# Tuning a minibinder against a Marinomonas DUF4174 protein

The starting design is a helical minibinder of 65 residues with no reliably predicted position on its target, a DUF4174 domain-containing protein from Marinomonas.

Starting binder: EPATLSDPADKRLGDRIIKQFRPKVEAAKGDKAALDAVLNELKEVFDKKGADDDIMAYVLDQLDL

Target: MKMLYQAILFSLLWSLSVQASGLPTLSDLSRFRWENRLVLIDNDKNHTETLTWLVQKNAEVNGRDILWFILHQDSVATNYSGKITSDFASQVRQIYRIGQSQMLLIGKDGGVKSRLDQVDLQAIFTEIDAMPMRRREMRD

Backbone model:
Amino acid sequence: MKMLYQAILFSLLWSLSVQASGLPTLSDLSRFRWENRLVLIDNDKNHTETLTWLVQKNAEVNGRDILWFILHQDSVATNYSGKITSDFASQVRQIYRIGQSQMLLIGKDGGVKSRLDQVDLQAIFTEIDAMPMRRREMRD
Amino acid sequence: EPATLSDPADKRLGDRIIKQFRPKVEAAKGDKAALDAVLNELKEVFDKKGADDDIMAYVLDQLDL
């Protein structure tokens, strides 16, 4: 009986771990190199408007492999489906030195491609569409 | 239409990666799991070598990936 109970508990823990961790909890952004472009926004004053626009442009966002993160003090809004650590906003601000009301575009190579002093999402799409990897993605 | 590289140092880096990976890609041909493993190894090399968007596009085009 004891061995059967332990085997059942082990199987449950294994199954829960597999199902619960389909996406990793983020504390940094390095895992997205060559997978996603990243858009980082520190936007205390226009948060709702920016979020609404990003949701309205979801097809264009997804078509460019964009993960976006809006930092509002210690809160983060994102299209990443997994969990984010409580220190994510402070880590991102420290690593990328993002200032209030700035928007950053990070390419698939992990390089900062644009740093804007205002939120301008159409400018980010234009910048992405000029990239060689984007042009390759749009073939066929 | 294949990507091209104008910086000779970038082209030399890209050409070295292509030389390393062309036999691996050939060996993985027709085996999706093997090809996925080769792609993951290639991504690690891009990260280690600091390949930018231009170099990655060039290498992937030359390897027909």

None of these binders has been made or tested; all structures and binding effects are predictions. Each step changes the binder and compares the result with the template, meaning the best design so far.

## Step 1: Glu44Met and Asp61Tyr

Q: Glu44Met in helix 2 and Asp61Tyr in helix 3 replace two acids that have no established target partners. Would dropping this variant mean missing a better binder?

A: No, predicted binding declines. Trading two charges for larger, more hydrophobic groups leaves the binder's placement uncertain, so contacts cannot explain the loss.

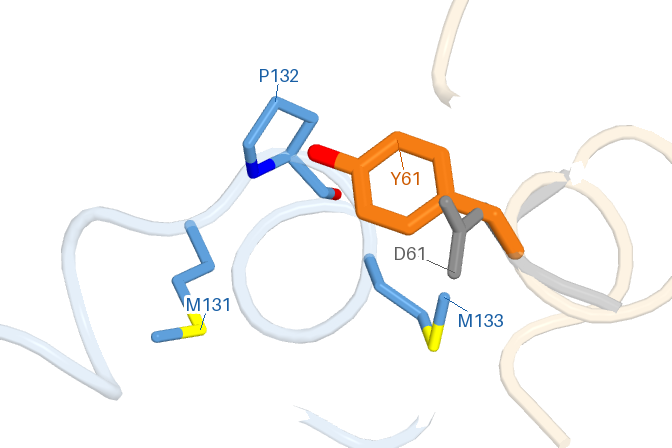
Overlaid designs show Asp61Tyr with target Met131, Pro132 and Met133, the old side chain in gray, the new in orange and the target residues in blue. In every panel, a dashed line is a polar contact in that particular model; a bond that most other predictions lack is treated as absent in the text.

## Step 2: Lys43Asn and Leu60Gln

Q: Lys43Asn removes a positive charge from helix 2, and Leu60Gln makes a hydrophobic site in helix 3 polar. Neither original residue has assignable contacts. Is the variant a stronger binder or a weaker one?

A: A weaker one, by prediction. It finds no dependable position either, and the effects of the two amides cannot be separated.

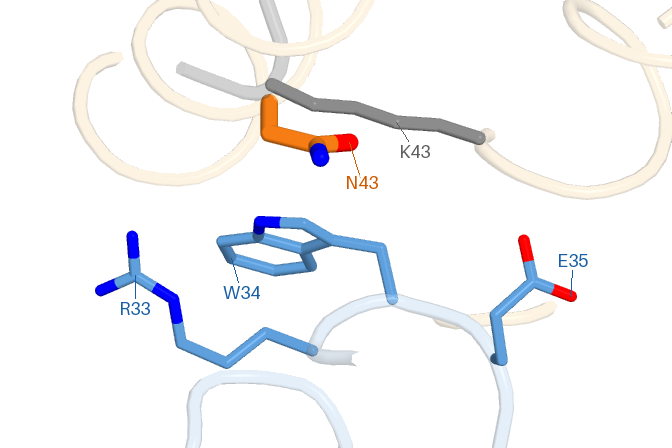
Lys43Asn is shown with target Arg33, Trp34 and Glu35.

## Step 3: Lys43Asn and Ala57Glu

Q: Lys43Asn now accompanies Ala57Glu, which swaps a methyl group in helix 3 for a longer acid. The original contacts are unknown. True or false: binding changes very little.

A: False; modelled binding deteriorates, and the placement remains unresolved. Lys43Asn appears in two losing pairs, but is not isolated in either.

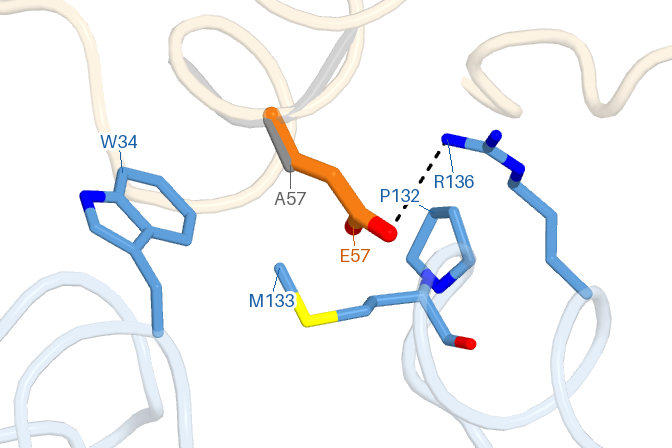
An overlay shows Ala57Glu with target Trp34, Pro132, Met133 and Arg136.

## Step 4: Phe46Ile and Met56Gly

Q: Phe46Ile in helix 2 and Met56Gly in helix 3 shrink two hydrophobic residues whose target neighbours are undetermined. Is the pair favourable or unfavourable for binding?

A: Unfavourable, as computed. Glycine offers no side chain for packing and tends to destabilize helices, which may contribute, but there is no trustworthy interface to inspect.

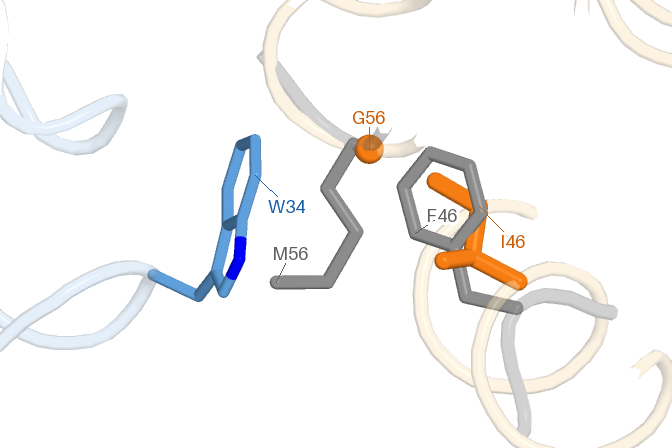
An overlay shows Met56Gly and Phe46Ile with target Trp34.

## Step 5: Glu44Asp and Asp53Tyr

Q: Glu44Asp shortens an acid in helix 2, while Asp53Tyr replaces one in helix 3 with an aromatic ring. Neither has known partners beforehand. Is the variant affinity-enhancing, affinity-reducing or neutral?

A: It is predicted to be affinity-reducing. With the complex still poorly defined, the cause is unclear. The starting design remains the template.

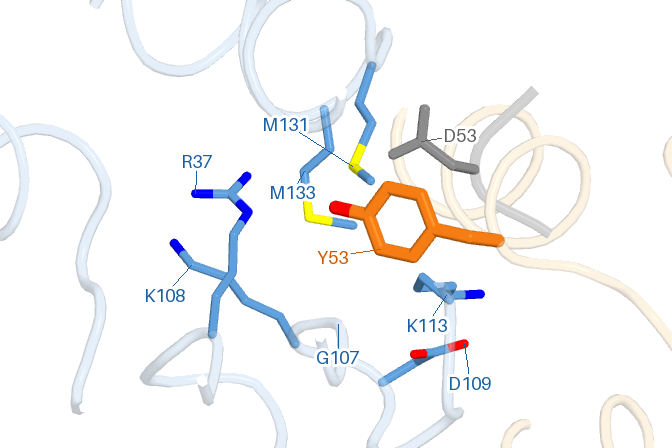
Asp53Tyr is shown with target residues including Lys108, Asp109, Lys113 and Met133.

## Step 6: Asp54Asn

Q: Asp54Asn turns a helix 3 acid with no assigned contacts into an amide of similar size. Would skipping it mean missing a better binder?

A: Yes, it is expected to bind better, and it becomes the template. The binder now takes a defined position, with Asn54 just grazing target Pro132. So light a contact hardly explains the gain. Removing a charge beside binder Asp52 and Asp53 may help this acidic stretch approach target Asp109.

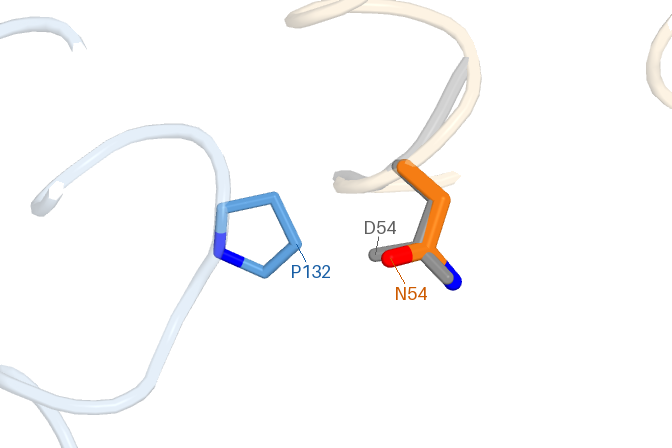
An overlay shows Asp54Asn with target Pro132.

## Step 7: Ala57Tyr and Leu65Ile

Q: Binder Ala57 rests against target Pro132 and Met133, and the binder's terminal Leu65 makes a backbone hydrogen bond to target Arg136. Do Ala57Tyr and Leu65Ile give a stronger binder or a weaker one?

A: A much weaker one, by prediction. The binder loses its defined position. A tyrosine ring probably crowds a spot where alanine fits closely, although Leu65Ile may share the blame.

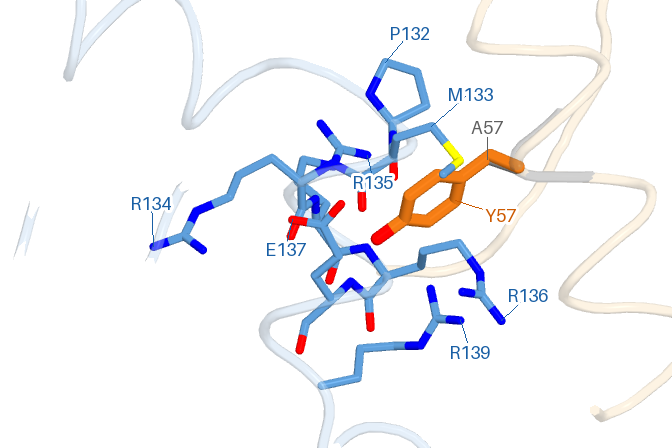
An overlay shows Ala57Tyr with target residues including Pro132, Met133 and Arg136.

## Step 8: Ala57Gln and Asp61Gln

Q: Ala57Gln enlarges the same alanine against target Pro132 and Met133. Asp61Gln, a helical turn away, neutralizes an acid that forms salt bridges with target Arg136 and Arg139. True or false: binding changes very little.

A: False; predicted binding deteriorates sharply, and no reliable placement survives. Crowding at binder position 57 and lost charge pairing at 61 are both plausible causes.

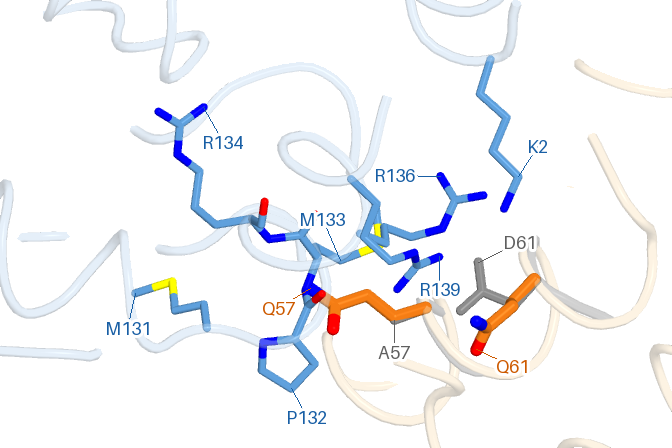
An overlay shows Ala57Gln and Asp61Gln with target residues including Pro132, Met133, Arg136 and Arg139.

## Step 9: Ala57Met

Q: Ala57Met alone puts a long, flexible hydrophobic side chain where alanine meets target Pro132 and Met133. Is it favourable or unfavourable?

A: Strongly unfavourable in the prediction, with the binder's position again uncertain. Here the effect belongs to one change. Methionine suits nonpolar neighbours chemically, so size is the likely problem, consistent with the losses in variants carrying glutamate, tyrosine or glutamine here. The template keeps alanine.

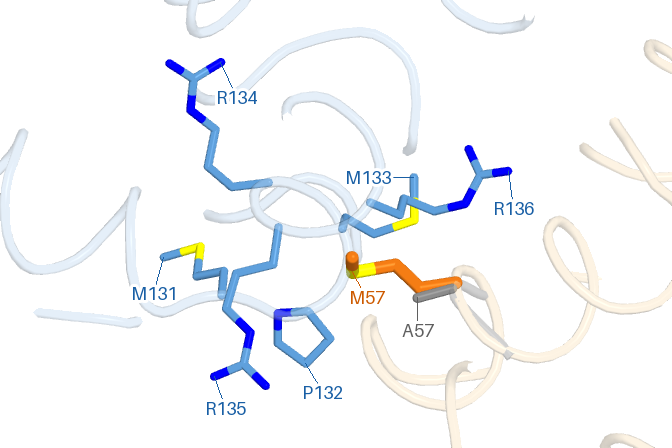
An overlay shows Ala57Met with target Met131 through Arg136.

## Step 10: Pro2Leu and Asp53Glu

Q: Binder Pro2, in the opening loop, brushes target Arg139. Binder Asp53 lies against target Asp109 and Met133, hydrogen bonding through its own backbone to the former and to the backbone of the latter. Are Pro2Leu and Asp53Glu together affinity-enhancing, affinity-reducing or neutral?

A: Greatly affinity-enhancing, as computed, and both enter the template. Leu2 still only brushes target Arg139. Glu53 keeps the aspartate's contacts, adds a salt bridge to target Lys113, and reaches target Trp34, Met131 and Pro132. Nearby, binder Ala57 trades target Met133 for Arg136, and binder Asp52 and Met56 lose their packing against target Asp109.

Glutamate's extra methylene probably supplies the reach to the lysine, outweighing the nearby like charge of target Asp109. The contacts point to Asp53Glu, but a contribution from Pro2Leu cannot be excluded.

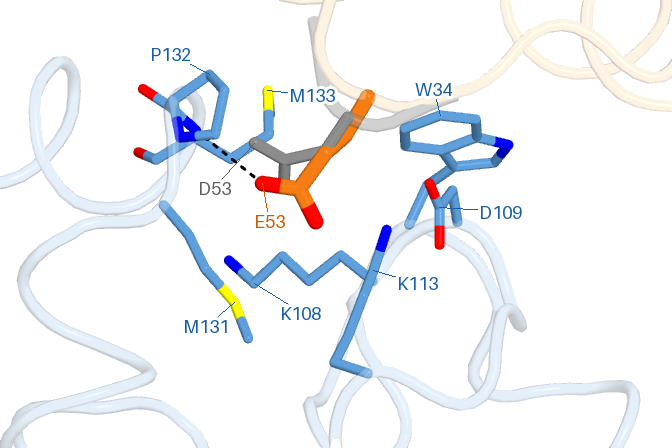
Asp53Glu is shown with target residues including Trp34, Asp109, Lys113 and Met133.

## Step 11: Asp47Thr and Ala51Val

Q: Binder Asp47, in helix 2, sits against target Arg33 in a salt bridge and hydrogen bonds to target Trp34. Ala51, in the following loop, grazes target Trp34 and Asp109. Would discarding Asp47Thr with Ala51Val mean missing a better binder?

A: No, modelled binding declines. Thr47 keeps the packing and hydrogen bond but loses the salt bridge. Val51 settles against target Trp34, to which binder Lys43 gains a backbone hydrogen bond. Meanwhile, binder Glu53 loses its bridge to target Lys113 and its packing with target Trp34 and Pro132. That disturbance may cost more than the new contacts repay.

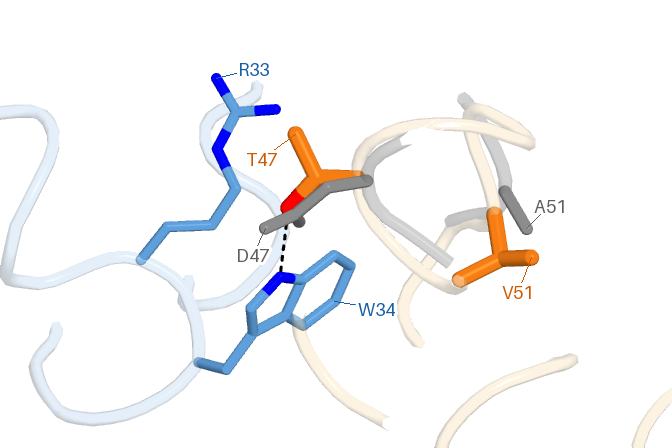
Asp47Thr and Ala51Val are shown with target Arg33 and Trp34.

## Step 12: Glu1Asp and Met56Asp

Q: The backbone of binder Glu1 hydrogen bonds to target Arg139, and binder Met56 nestles against target Trp34 and Met133. Do Glu1Asp and Met56Asp give a stronger binder or a weaker one?

A: A far weaker one is predicted, with no dependable placement. Aspartate at position 1 could still offer a backbone bond, so suspicion falls on Met56Asp, which puts a short, charged group against nonpolar surfaces. Neither change is tried alone or kept.

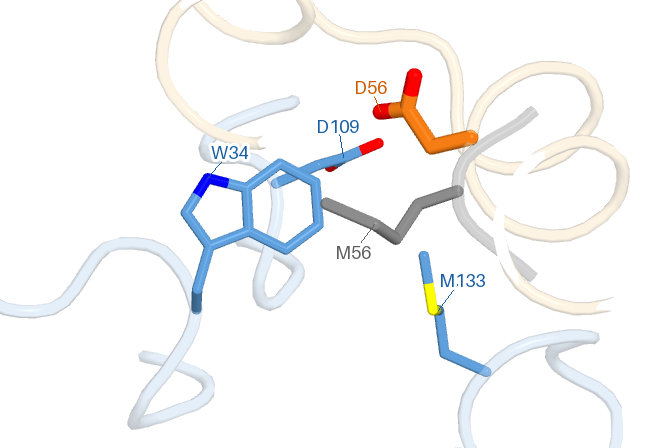
Met56Asp is shown with target Trp34, Asp109 and Met133.

## Step 13: Leu39Glu and Phe46Ala

Q: In binder helix 2, Leu39 has no lasting target contact, while Phe46 leans on target Trp34. True or false: Leu39Glu with Phe46Ala changes binding very little.

A: False; predicted binding improves, and both changes join the template. Glu39 has no regular target partner, and Ala46 only skims target Trp34. Binder Glu53 gains a hydrogen bond to the backbone of target Lys108 and packs against target Lys113, giving up target Met131 and Pro132. Binder Asn54 now rests on target Pro132, while binder Ala57 leaves target Arg136.

Removing the ring may let the interface settle more comfortably, though the added charge at position 39 could also matter.

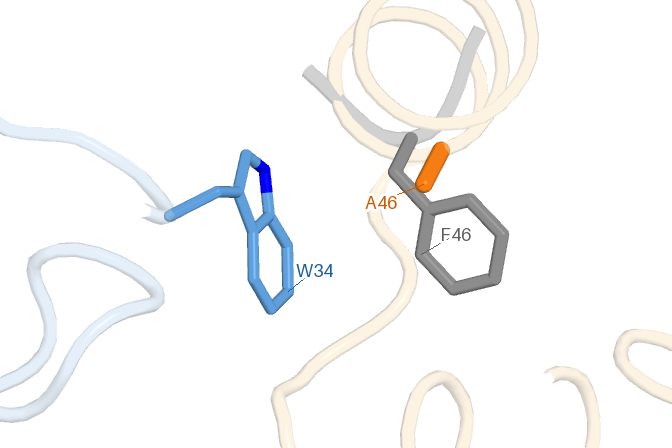
Phe46Ala is shown with target Trp34.

## Step 14: Gln20Ala

Q: Gln20Ala trims a helix 1 residue that makes no consistent contact with the target. Is it favourable or unfavourable?

A: Neither; it looks neutral in the prediction and is not carried forward. Ala20 also lies outside the interface, which probably explains the result, although binder Ala46 gains packing against target Trp34.

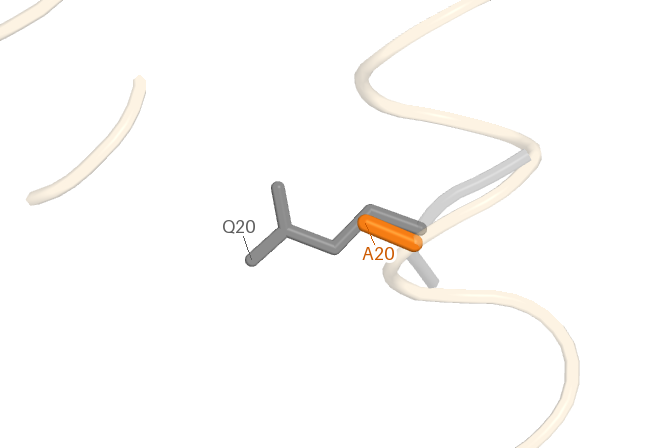
Gln20Ala is shown with no target residue near enough to draw.

## Step 15: Glu1Gln and Asp47Asn

Q: Binder Glu1 bonds through its backbone to target Arg139, while binder Asp47 pairs with target Arg33 and hydrogen bonds to target Trp34. Are Glu1Gln and Asp47Asn together affinity-enhancing, affinity-reducing or neutral?

A: About neutral, as computed, so the template stands. Both hydrogen bonds survive, and the salt bridge to target Arg33 disappears. That bridge seems dispensable here, suggesting that its loss alone does not explain step 11.

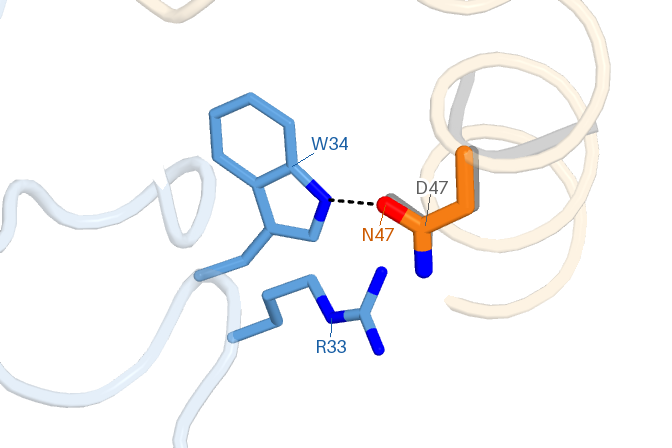
Asp47Asn is shown with target Arg33 and Trp34.

## Step 16: Ala51Val and Leu65Gln

Q: Binder Ala51 lightly touches target Trp34, and the backbone of binder Leu65 bonds to target Arg136. Would leaving out Ala51Val with Leu65Gln mean missing a better binder?

A: No, it is expected to bind about the same, and the template is unchanged. Val51 grazes target Trp34 and Asp109, and binder Ala46 packs against that tryptophan. Gln65 lets go of target Arg136, which instead takes a backbone hydrogen bond with binder Leu60 and a salt bridge with binder Asp64. These exchanges may cancel out.

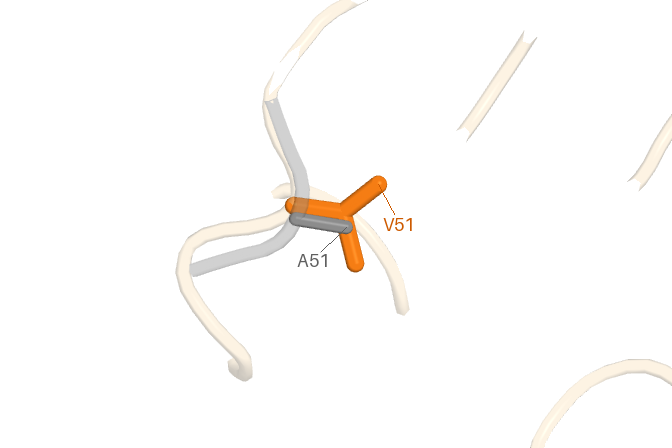
An overlay shows Ala51Val, with no target residue near enough to draw.

## Step 17: Asp61Glu

Q: Asp61Glu lengthens the helix 3 acid that pairs with target Arg136 and Arg139. Is the variant a stronger binder or a weaker one?

A: A weaker one, by prediction, so aspartate stays. Glu61 keeps the bridge to target Arg139 but loses the one to Arg136. The charge is identical, so the shorter side chain probably positions its carboxylate better between the arginines.

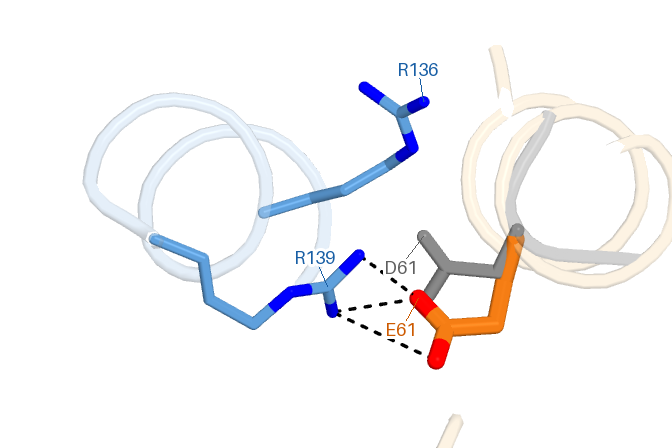
An overlay shows Asp61Glu with target Arg136 and Arg139.

## Step 18: Leu2Ile and Asp52Ser

Q: Leu2Ile and Asp52Ser alter two binder loop residues, the first brushing target Arg139 and the second target Trp34 and Asp109. Is the pair favourable or unfavourable?

A: Unfavourable for predicted binding, and neither is kept. Ile2 has no persistent target contact, while Ser52 retains the same light ones. Binder Glu53, however, loses its salt bridge to target Lys113. As in step 11, this indirect loss is a plausible cause.

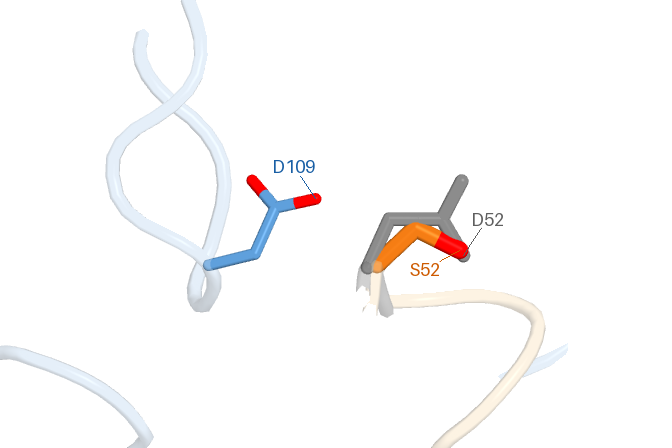
Asp52Ser is shown with target Asp109.

## The best design

The template from step 13 is the best overall, with far better predicted binding than the start and a confidently modelled interface. It carries Pro2Leu, Leu39Glu, Phe46Ala, Asp53Glu and Asp54Asn.

Final binder: ELATLSDPADKRLGDRIIKQFRPKVEAAKGDKAALDAVENELKEVADKKGADENIMAYVLDQLDL

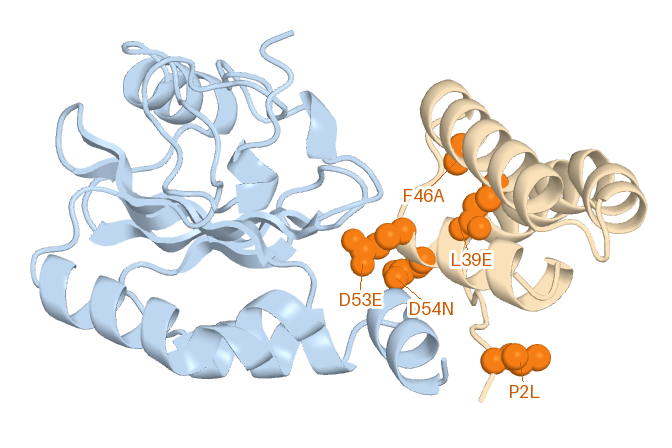
The final complex shows the target in pale blue and the binder in pale orange, with side chains that differ from the start as orange spheres.

## What this target wants from a binder

The predictions favour a helix with a nonpolar middle and a well-placed acid at each end, as in binder helix 3. Binder Met56 and Leu60 supply hydrophobic packing, both against target Met133, the first also against target Trp34 and the second against target Arg136. Between them, position 57 appears to need a side chain as small as alanine to fit against target Pro132 and Met133.

The preferred acid depends on the reach required. Glutamate at binder position 53 extends to target Lys113, whereas aspartate at 61 engages both target Arg136 and Arg139. At binder position 54, neutral asparagine is favoured over aspartate.

Helix 2 adds support. Binder Lys43 lies against target Trp34 and pairs with target Glu35, while binder position 47 hydrogen bonds to the tryptophan and seems not to need a charge. A ring at binder position 46 appears unnecessary. The binder's two ends hold target Arg139 and Arg136 through backbone bonds.

The predictions argue against bulk at binder position 57, a longer acid at 61 and, less certainly because the changes come paired, a neutral residue at 61 or glycine or aspartate at 56. They also disfavour variants that pull binder Glu53 away from target Lys113, even when new contacts form elsewhere.